A nanobody against dTDP-4-keto-6-deoxy-D-glucose epimerase

Our target was dTDP-4-keto-6-deoxy-D-glucose epimerase from Oscillospiraceae: MIRPFSFAPAGLAGAYRIRPQRFSDGRGCLCKDYSREIFREAGIDFCPAETFWTESVRGVLRGLHFQRGQDKLVRCVSGRVYDVLADLRPGSATFGRWRAFELSGGSGECLYLPDGVAHGYLALERSVVAYSCGTGYDPAREGGVRWDDPGLAVEWPLEGDARPILSERDRALPGLRELCGGAP

The starting nanobody, numbered sequentially rather than by an antibody scheme, was: EVQVVESGGGLVQPGGSLRLSCAASGFTFSPSNDILAWYRQAPGNQHERVAIITPAGSKFYPDSVKGRFTISRDNAKNTGYLQMNSLKSEDTAVYYCARIRMDDEDGSVDRYWGQGTQVTVSS

A model of the two together, with the target as the first chain:
């Protein structure tokens, strides 16, 4: 069975939900989640320079992160995540808004994020999330906003004690008001 | 006009059951874009989320109600539900249904709350 590439707006300006081309048979599937030519035909000028992946146990929350000058493609390779995008671009028509998507190895859906859209996820089970980034890592350009920022008011499907497992860095991220208003 | 109305509350003895309903009008449930959640608030306390169902149909509960409460929805009736079993006195609260709609066109996120329905668990 063949599922073609499809691209749909993700509700934040310039962000897309992507269903990769997928070929399935009795052995499993081949998933083509990036083609420079196909992306360009869809109006997305994405040229990845670096790839990496994370593995997270259930209840881990990573984000919300961005790196100035960097777009990226995000896919859940294994497991299941609640993936969140937040538009932090001053002057964007969708500034301060967020979207959530449930990504899984079975669905194969990917998210394209333009520069300035922050990303994070909550692992709903043990999961592997893969990233293709338009630039290499640059700590001088990285930033983020707290997962529980009251201005964004992201609705996370937390379970148990309602506190996610966070890194020290993610626990210390600024609120949206501090991030945007702290530089008069 | 968008409206959300909770119903099904009442007085019940410990160990009893209730089924709350969350009817919406002015829009149709969108399985791909809508989050449904149930919250409760006892006097003097903050709202506590007791159930959430994501657009993909994934369901989540805090430990305080896990195994006793079940969230569901019926898209054809534009209605959400909370089945509450093995009720305890600490479940006494006003229960609110929240509908969170994420718009794929303009990026808006709209939250709709009802007026709530009282659940009282008392012998």
């Amino acid at each position: 069975m063949i599922r073609p590439f499809s691209f749909a707006p993700a509700g934040l300006a310039g962000a897309y939900r992507i269903r990769p081309q997928r070929f399935s048979d009795g052995r499993g599937c081949l998933c083509k989640d990036y083609s420079r030519e196909i992306f360009r035909e869809a109006g997305i000028d994405f040229c990845p320079a670096e790839t990496f992946w994370t593995e997270s146990v259930r209840g881990v929350l990573r984000g919300l992160h961005f790196q100035r000058g960097q777009d990226k493609l995000v896919r859940c390779v294994s497991g299941r995540v609640y993936d969140v995008l937040a538009d932090l671009r001053p002057g964007s028509a969708t500034f301060g808004r967020w979207r959530a998507f449930e990504l899984s190895g079975g669905s194969g859906e990917c998210l394209y994020l333009p520069d300035g859209v922050a990303h994070g996820y909550l692992a709903l089970e043990r999961s592997v999330v893969a990233y293709s980034c338009g630039t290499g890592y640059d700590p001088a350009r990285e930033g983020g906003v707290r997962w529980d920022d009251p201005g964004l008011a992201v609705e996370w499907p937390l379970e148990g004690d309602a506190r996610p497992i966070l890194s020290e860095r993610d626990r210390a991220l600024p609120g949206l008001r501090e991030l945007c208003g702290g530089a008069p | 006009e968008v409206q959300v109305v909770e119903s099904g509350g009442g007085l019940v003895q410990p160990g009893g059951s209730l089924r709350l309903s969350c009817a919406a009008s002015g829009f149709t449930f969108s399985p791909s874009n809508d989050i449904l959640a149930w919250y409760r608030q006892a006097p003097g306390n903050q709202h506590e989320r007791v159930a959430i169902i994501t657009p993909a149909g994934s369901k989540f509960y805090p430990d305080s109600v896990k195994g006793r409460f079940t969230i569901s929805r019926d898209n054809a009736k534009n209605t959400g539900y909370l089945q509450m079993n093995s009720l305890k006195s600490e479940d006494t609260a006003v229960y609110y249904c929240a509908r969170i709609r994420m718009d794929d066109e303009d990026g808006s996120v709209d939250r709709y709350w009802g007026q709530g329905t009282q659940v009282t668990v008392s012998s």

Nothing here was measured; every structure and every effect on binding was a model's prediction.

The first mutant combined I35F in CDR1 with I52Y and F60V in CDR2, and predicted affinity fell sharply from the start. Both isoleucines had rested against target E155, with binder I52 also meeting P157, while binder F60 had covered target L124, P157 and E159. The mutant could not be placed reliably, so crowding by the new rings was only a guess.

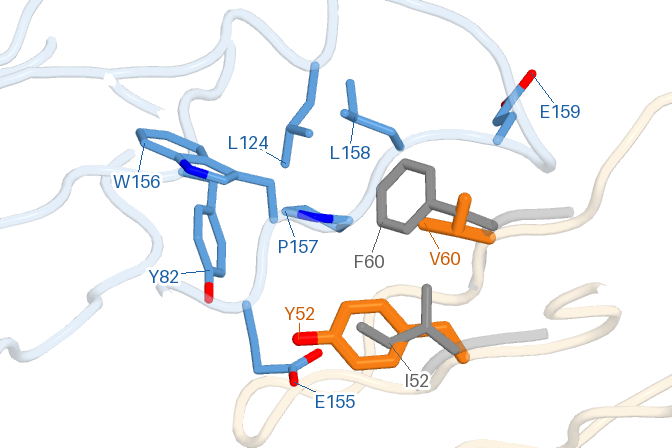
F60V and I52Y near target L124, E155, P157 and E159, with old side chains gray, new ones orange and target residues blue. These views use one predicted model apiece and draw its polar contacts as dashes; some don't hold up in repeat predictions, and the text doesn't count them.

With S32E, A56G and S108T, one in each CDR, the starting binder was predicted to grip better. Previously without a steady partner, position 32 formed a salt bridge with target R17. Glycine traded alanine's packing on target E102 for a backbone hydrogen bond, and position 108 still only grazed target R97. Although binder S58 lost its hydrogen bond to target R80, this became the best design so far.

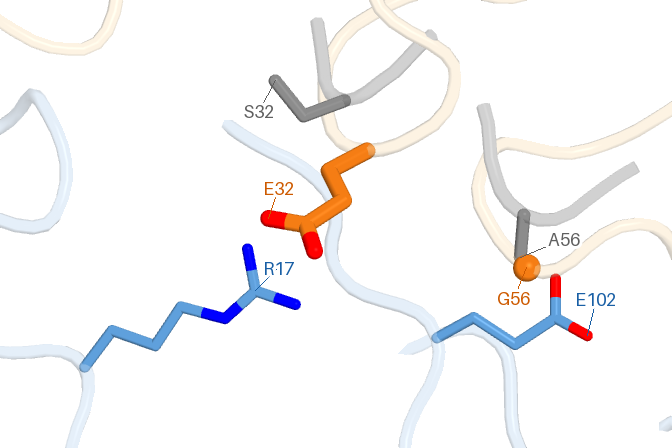
A56G and S32E with target R17 and E102.

Swapping in T54I in CDR2 and D104I in CDR3 made a stronger predicted binder again. Position 54 gave up a hydrogen bond to target E102, but packed against it as well as Y82 and P157. Position 104 exchanged a salt bridge to target R99 and a backbone bond to G11 for packing on P9 and A10. Nonpolar contact may have repaid the lost polar bonds, and both changes were carried forward.

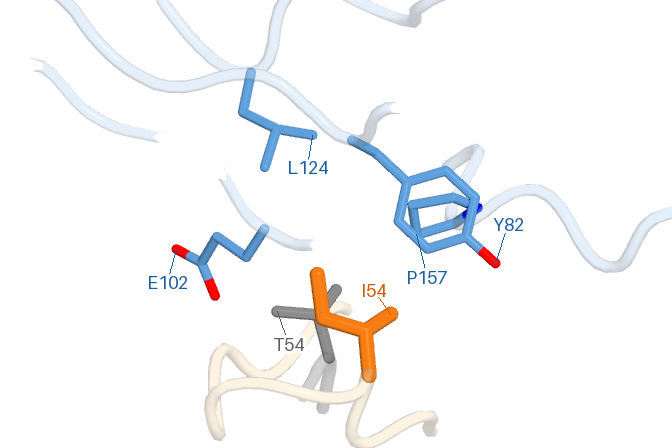
T54I among target Y82, E102, L124 and P157.

The computed outcome of I104D with D106T, both in CDR3, was no real change in binding, and neither was kept. Aspartate recovered the salt bridge to target R99 in place of packing on P9 and A10, perhaps an even trade. Threonine preserved the hydrogen bond to target R97, which came from the binder's backbone.

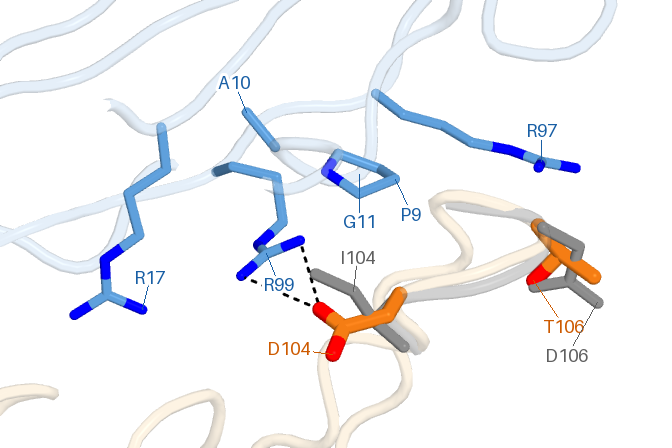
I104D and D106T with target P9, A10, R97 and R99.

The predicted effect of I35V with D106L was severely detrimental. Binder I35 had packed against target W98 and E155, whereas valine, a carbon shorter, scarcely reached E155. Leucine at 106 lost the backbone bond to target R97 and merely brushed T94. Either loss could have mattered.

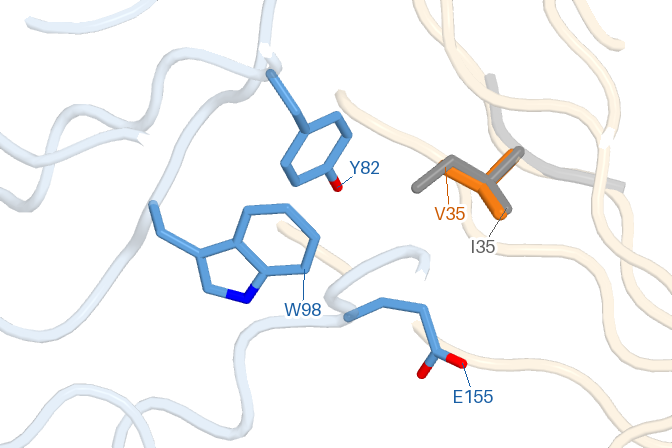
I35V beside target Y82, W98 and E155.

Following S58H in CDR2 and I104F, modelled affinity dropped far below that of the best design so far. Histidine kept the hydrogen bond to target E102 and added contact with R80, while phenylalanine left target P9 to spread over A10, G11, R99 and F101. Elsewhere, binder Y61 and R111 lost hydrogen bonds to target E159 and A153, respectively. The larger rings may have nudged the rest of the interface out of place.

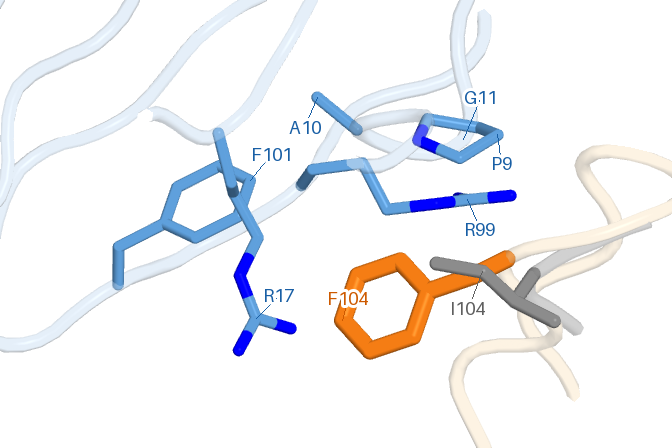
I104F with target P9, A10, G11, R99 and F101.

With Y61K in CDR2 and D106K, the binder's predicted grip weakened. The old residues had made backbone hydrogen bonds to target E159 and R97, and the lysines kept neither. A positive charge might also have been unwelcome near that arginine.

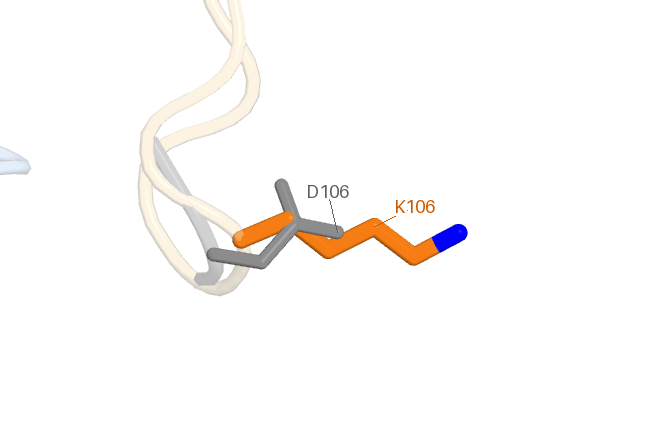
D106K, with no target residue close enough to draw.

Introducing K59T, D106T and V109L left an about equally good binder in the model, and none was retained. Position 59 in CDR2 had no steady contact either way, and leucine at 109 in CDR3 lay against target W98 as valine had. Threonine at 106 lost the backbone bond to target R97 this time, suggesting that the bond was dispensable.

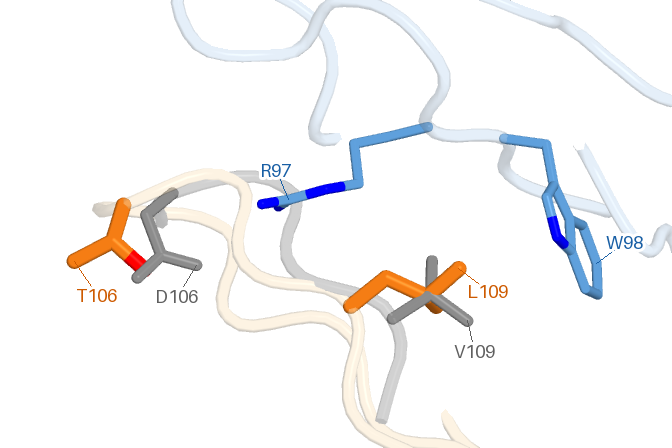
V109L and D106T near target R97 and W98.

Pairing M102F with V109L in CDR3 brought a predicted gain in binding. Phenylalanine took over methionine's contacts with target W98 and R99, side chains whose flat faces suit an aromatic ring. Leucine reached target R97 as well as W98, and binder G107 gained a backbone bond to that arginine. The earlier neutral mutant containing V109L hinted that phenylalanine mattered, without isolating it. This became the best design so far.

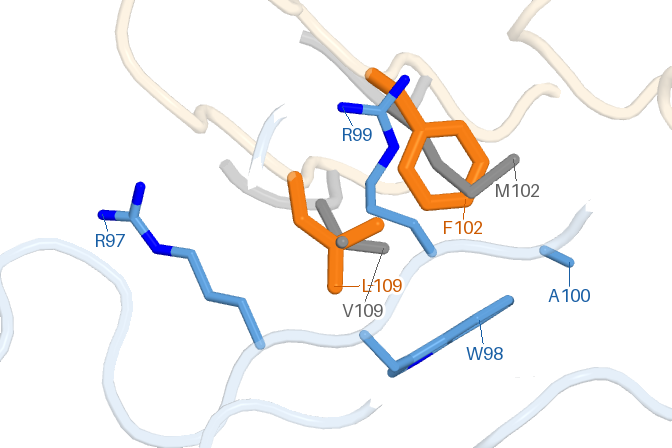
M102F and V109L against target R97, W98, R99 and A100.

The expected effect of I35L with Y61S was harmful. Binder I35 now packed only on target W98, and leucine added Y82 and E155. However, serine lost the backbone bond to target E159, and the binder's framework K66 came near target R58, a like charge. Those costs may have outweighed the extra packing.

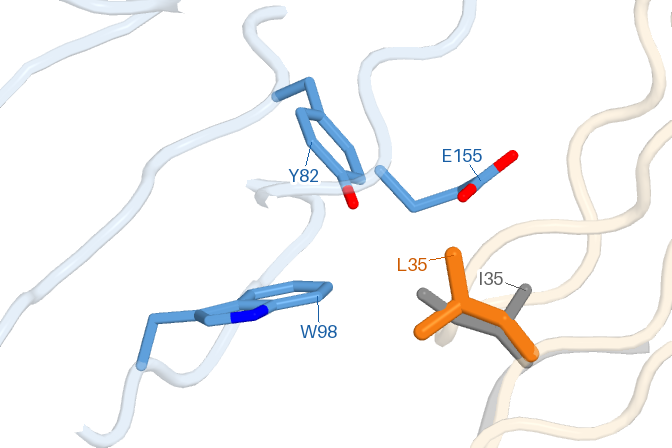
I35L beside target Y82, W98 and E155.

After G56A and I104L, predicted affinity decreased. Alanine restored packing on target E102. Leucine settled against target A10, G11, R99 and F101, with a backbone bond to G11, where isoleucine by now made only glancing contact. These local gains did not explain the result, though binder Y61 again lost its bond to target E159.

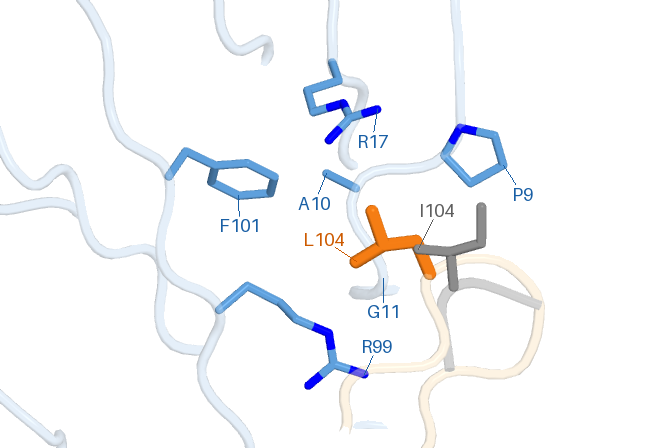
I104L with target A10, G11, R99 and F101.

With S58T and Y61R, both in CDR2, the binder was modelled to grip far worse. Threonine held serine's hydrogen bond to target E102, but arginine lost the backbone bond to target E159 and formed no salt bridge despite its opposite charge. Binder L109 also slipped off target R97. The contacts hardly accounted for so large a drop.

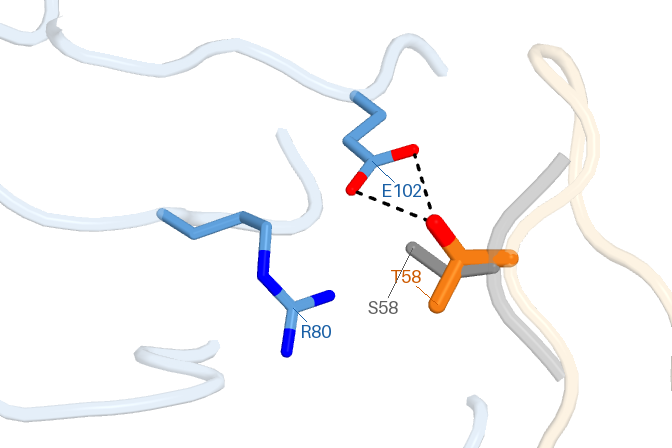
S58T near target R80 and E102.

Swapping in F102W and G107E in CDR3 left a weaker predicted binder. Tryptophan stayed on target W98 and R99 and added a hydrogen bond to the W98 backbone. Glutamate kept glycine's backbone bond to target R97 and reached T94. Yet binder L109 lost contact with target R97, so the added bulk, or the loss of glycine's flexibility, may have reshaped the loop.

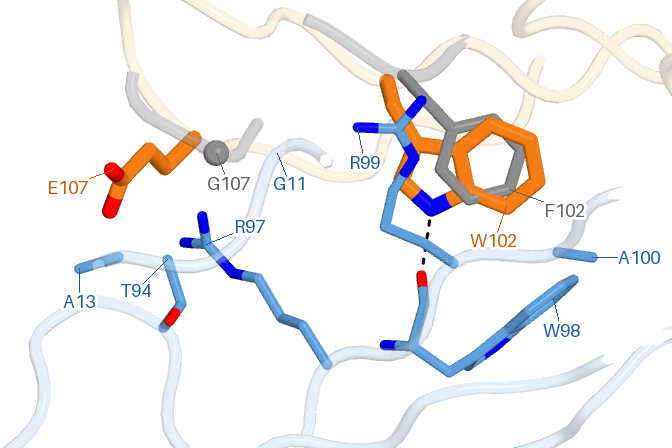
F102W and G107E with target T94, R97, W98 and R99.

The outcome of N33E in CDR1 with I54W was a large predicted loss of binding. Binder N33 had only skimmed target R17 and R99, whereas binder I54 had nestled among target Y82, E102 and P157. Tryptophan was plausibly too big for that spot, but there was no trustworthy structure of the mutant complex to confirm it.

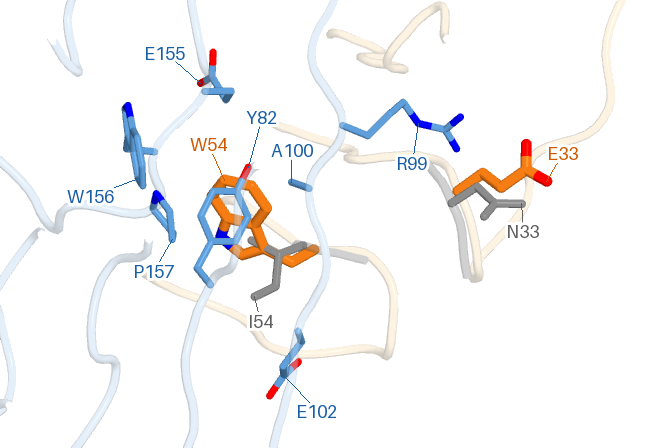
I54W and N33E laid onto the earlier design's pose, near target Y82, R99, E102 and P157.

From D106T with L109I, essentially no effect on affinity was expected, and the best design so far stood. Isoleucine covered target R97 and W98 just as leucine had, suggesting tolerance for either branching pattern. Threonine made a backbone bond to target R97, while binder I35 lost its packing on target W98.

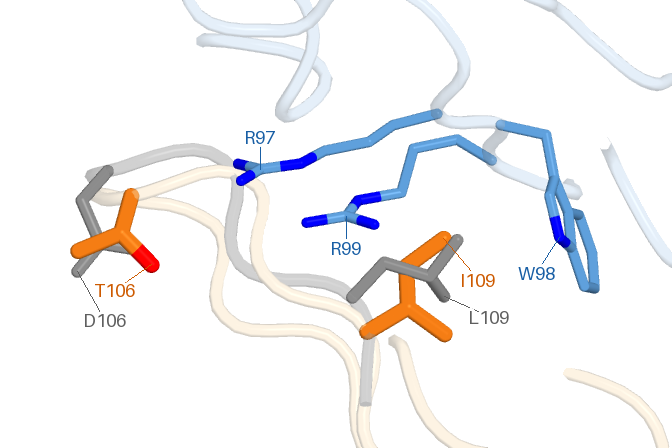
L109I and D106T near target R97, W98 and R99.

Following Y61L and I100Y, computed affinity decreased steeply. At 100 in CDR3, isoleucine had packed on target E155; tyrosine kept that contact, added a hydrogen bond to it and reached W98. Leucine at 61 lost the backbone bond to target E159. I could not separate that loss from possible strain around the larger ring.

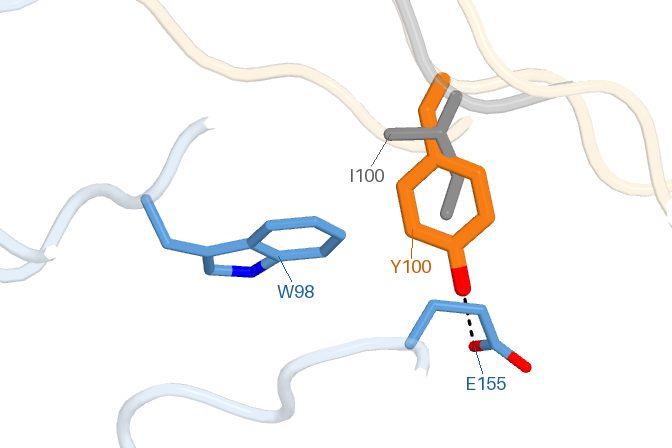
I100Y beside target W98 and E155.

With N33D and D110K, the binder held the target less well in the prediction. Aspartate turned a faint contact into a salt bridge with target R99, while position 110 in CDR3 had no steady partner before or after. Its neighbour L109 lost contact with target R97, so the charge reversal may have acted indirectly through the loop.

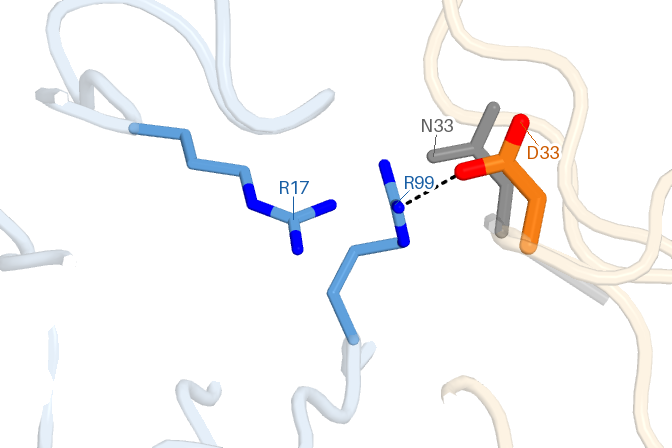
N33D with target R17 and R99.

Putting in F102Q and D106T left the binder weaker in the model. Glutamine kept contact with target R99 but lost W98, and binder L109 came away from target R97. Position 106 remained at the fringe, near target T94. Since D106T had appeared in several neutral mutants, losing the aromatic ring was the likelier cause.

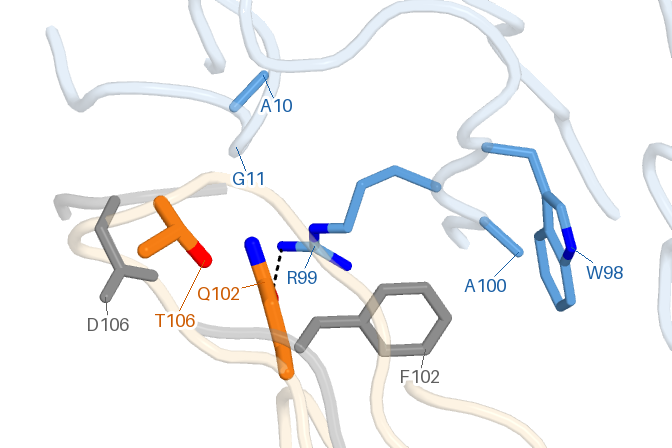
F102Q and D106T with target W98, R99 and A100.

The best design overall therefore carried S32E, T54I, A56G, M102F, D104I, S108T and V109L. It was predicted to bind far better than the start, with moderate confidence in its modelled interface, and its sequence was: EVQVVESGGGLVQPGGSLRLSCAASGFTFSPENDILAWYRQAPGNQHERVAIIIPGGSKFYPDSVKGRFTISRDNAKNTGYLQMNSLKSEDTAVYYCARIRFDIEDGTLDRYWGQGTQVTVSS

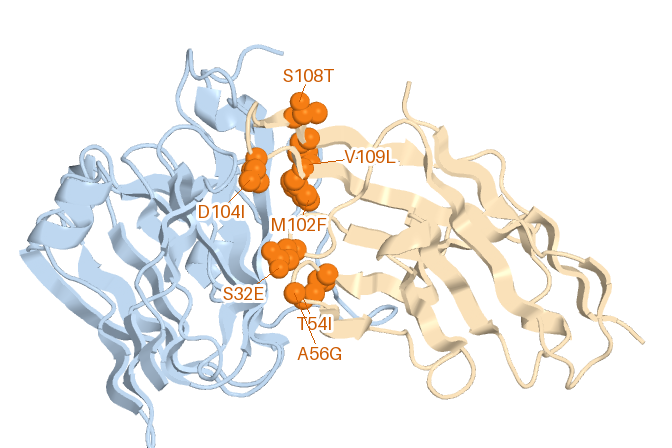
The whole final complex, with the target pale blue, the binder pale orange and side chains that differ from the start as orange spheres.

So what did this target want? The predictions favored nonpolar packing on two patches. Over target R97, W98 and R99, the binder did best with phenylalanine at 102, leucine or isoleucine at 109, and isoleucine at 35, alongside a backbone bond from G107. Around target P157, it used I52, I54 and F60.

The favored design also gave the target's charges polar partners. Target E155 met binder Y39, R49 and R111, with I100 packed alongside; target E159 met binder K66 and the backbone of Y61; and target E102 met binder S58. Several of these were never varied. Binder E32 ended with a backbone bond to target R17 rather than its earlier salt bridge.

Because changes always came in groups, the warnings were tentative. The predictions went against every mutant that replaced binder I35, S58 or Y61, or put a large ring at 52, 54 or 100. They favored modest changes that preserved the surrounding interface, and extra local contacts were often not enough when others were lost elsewhere.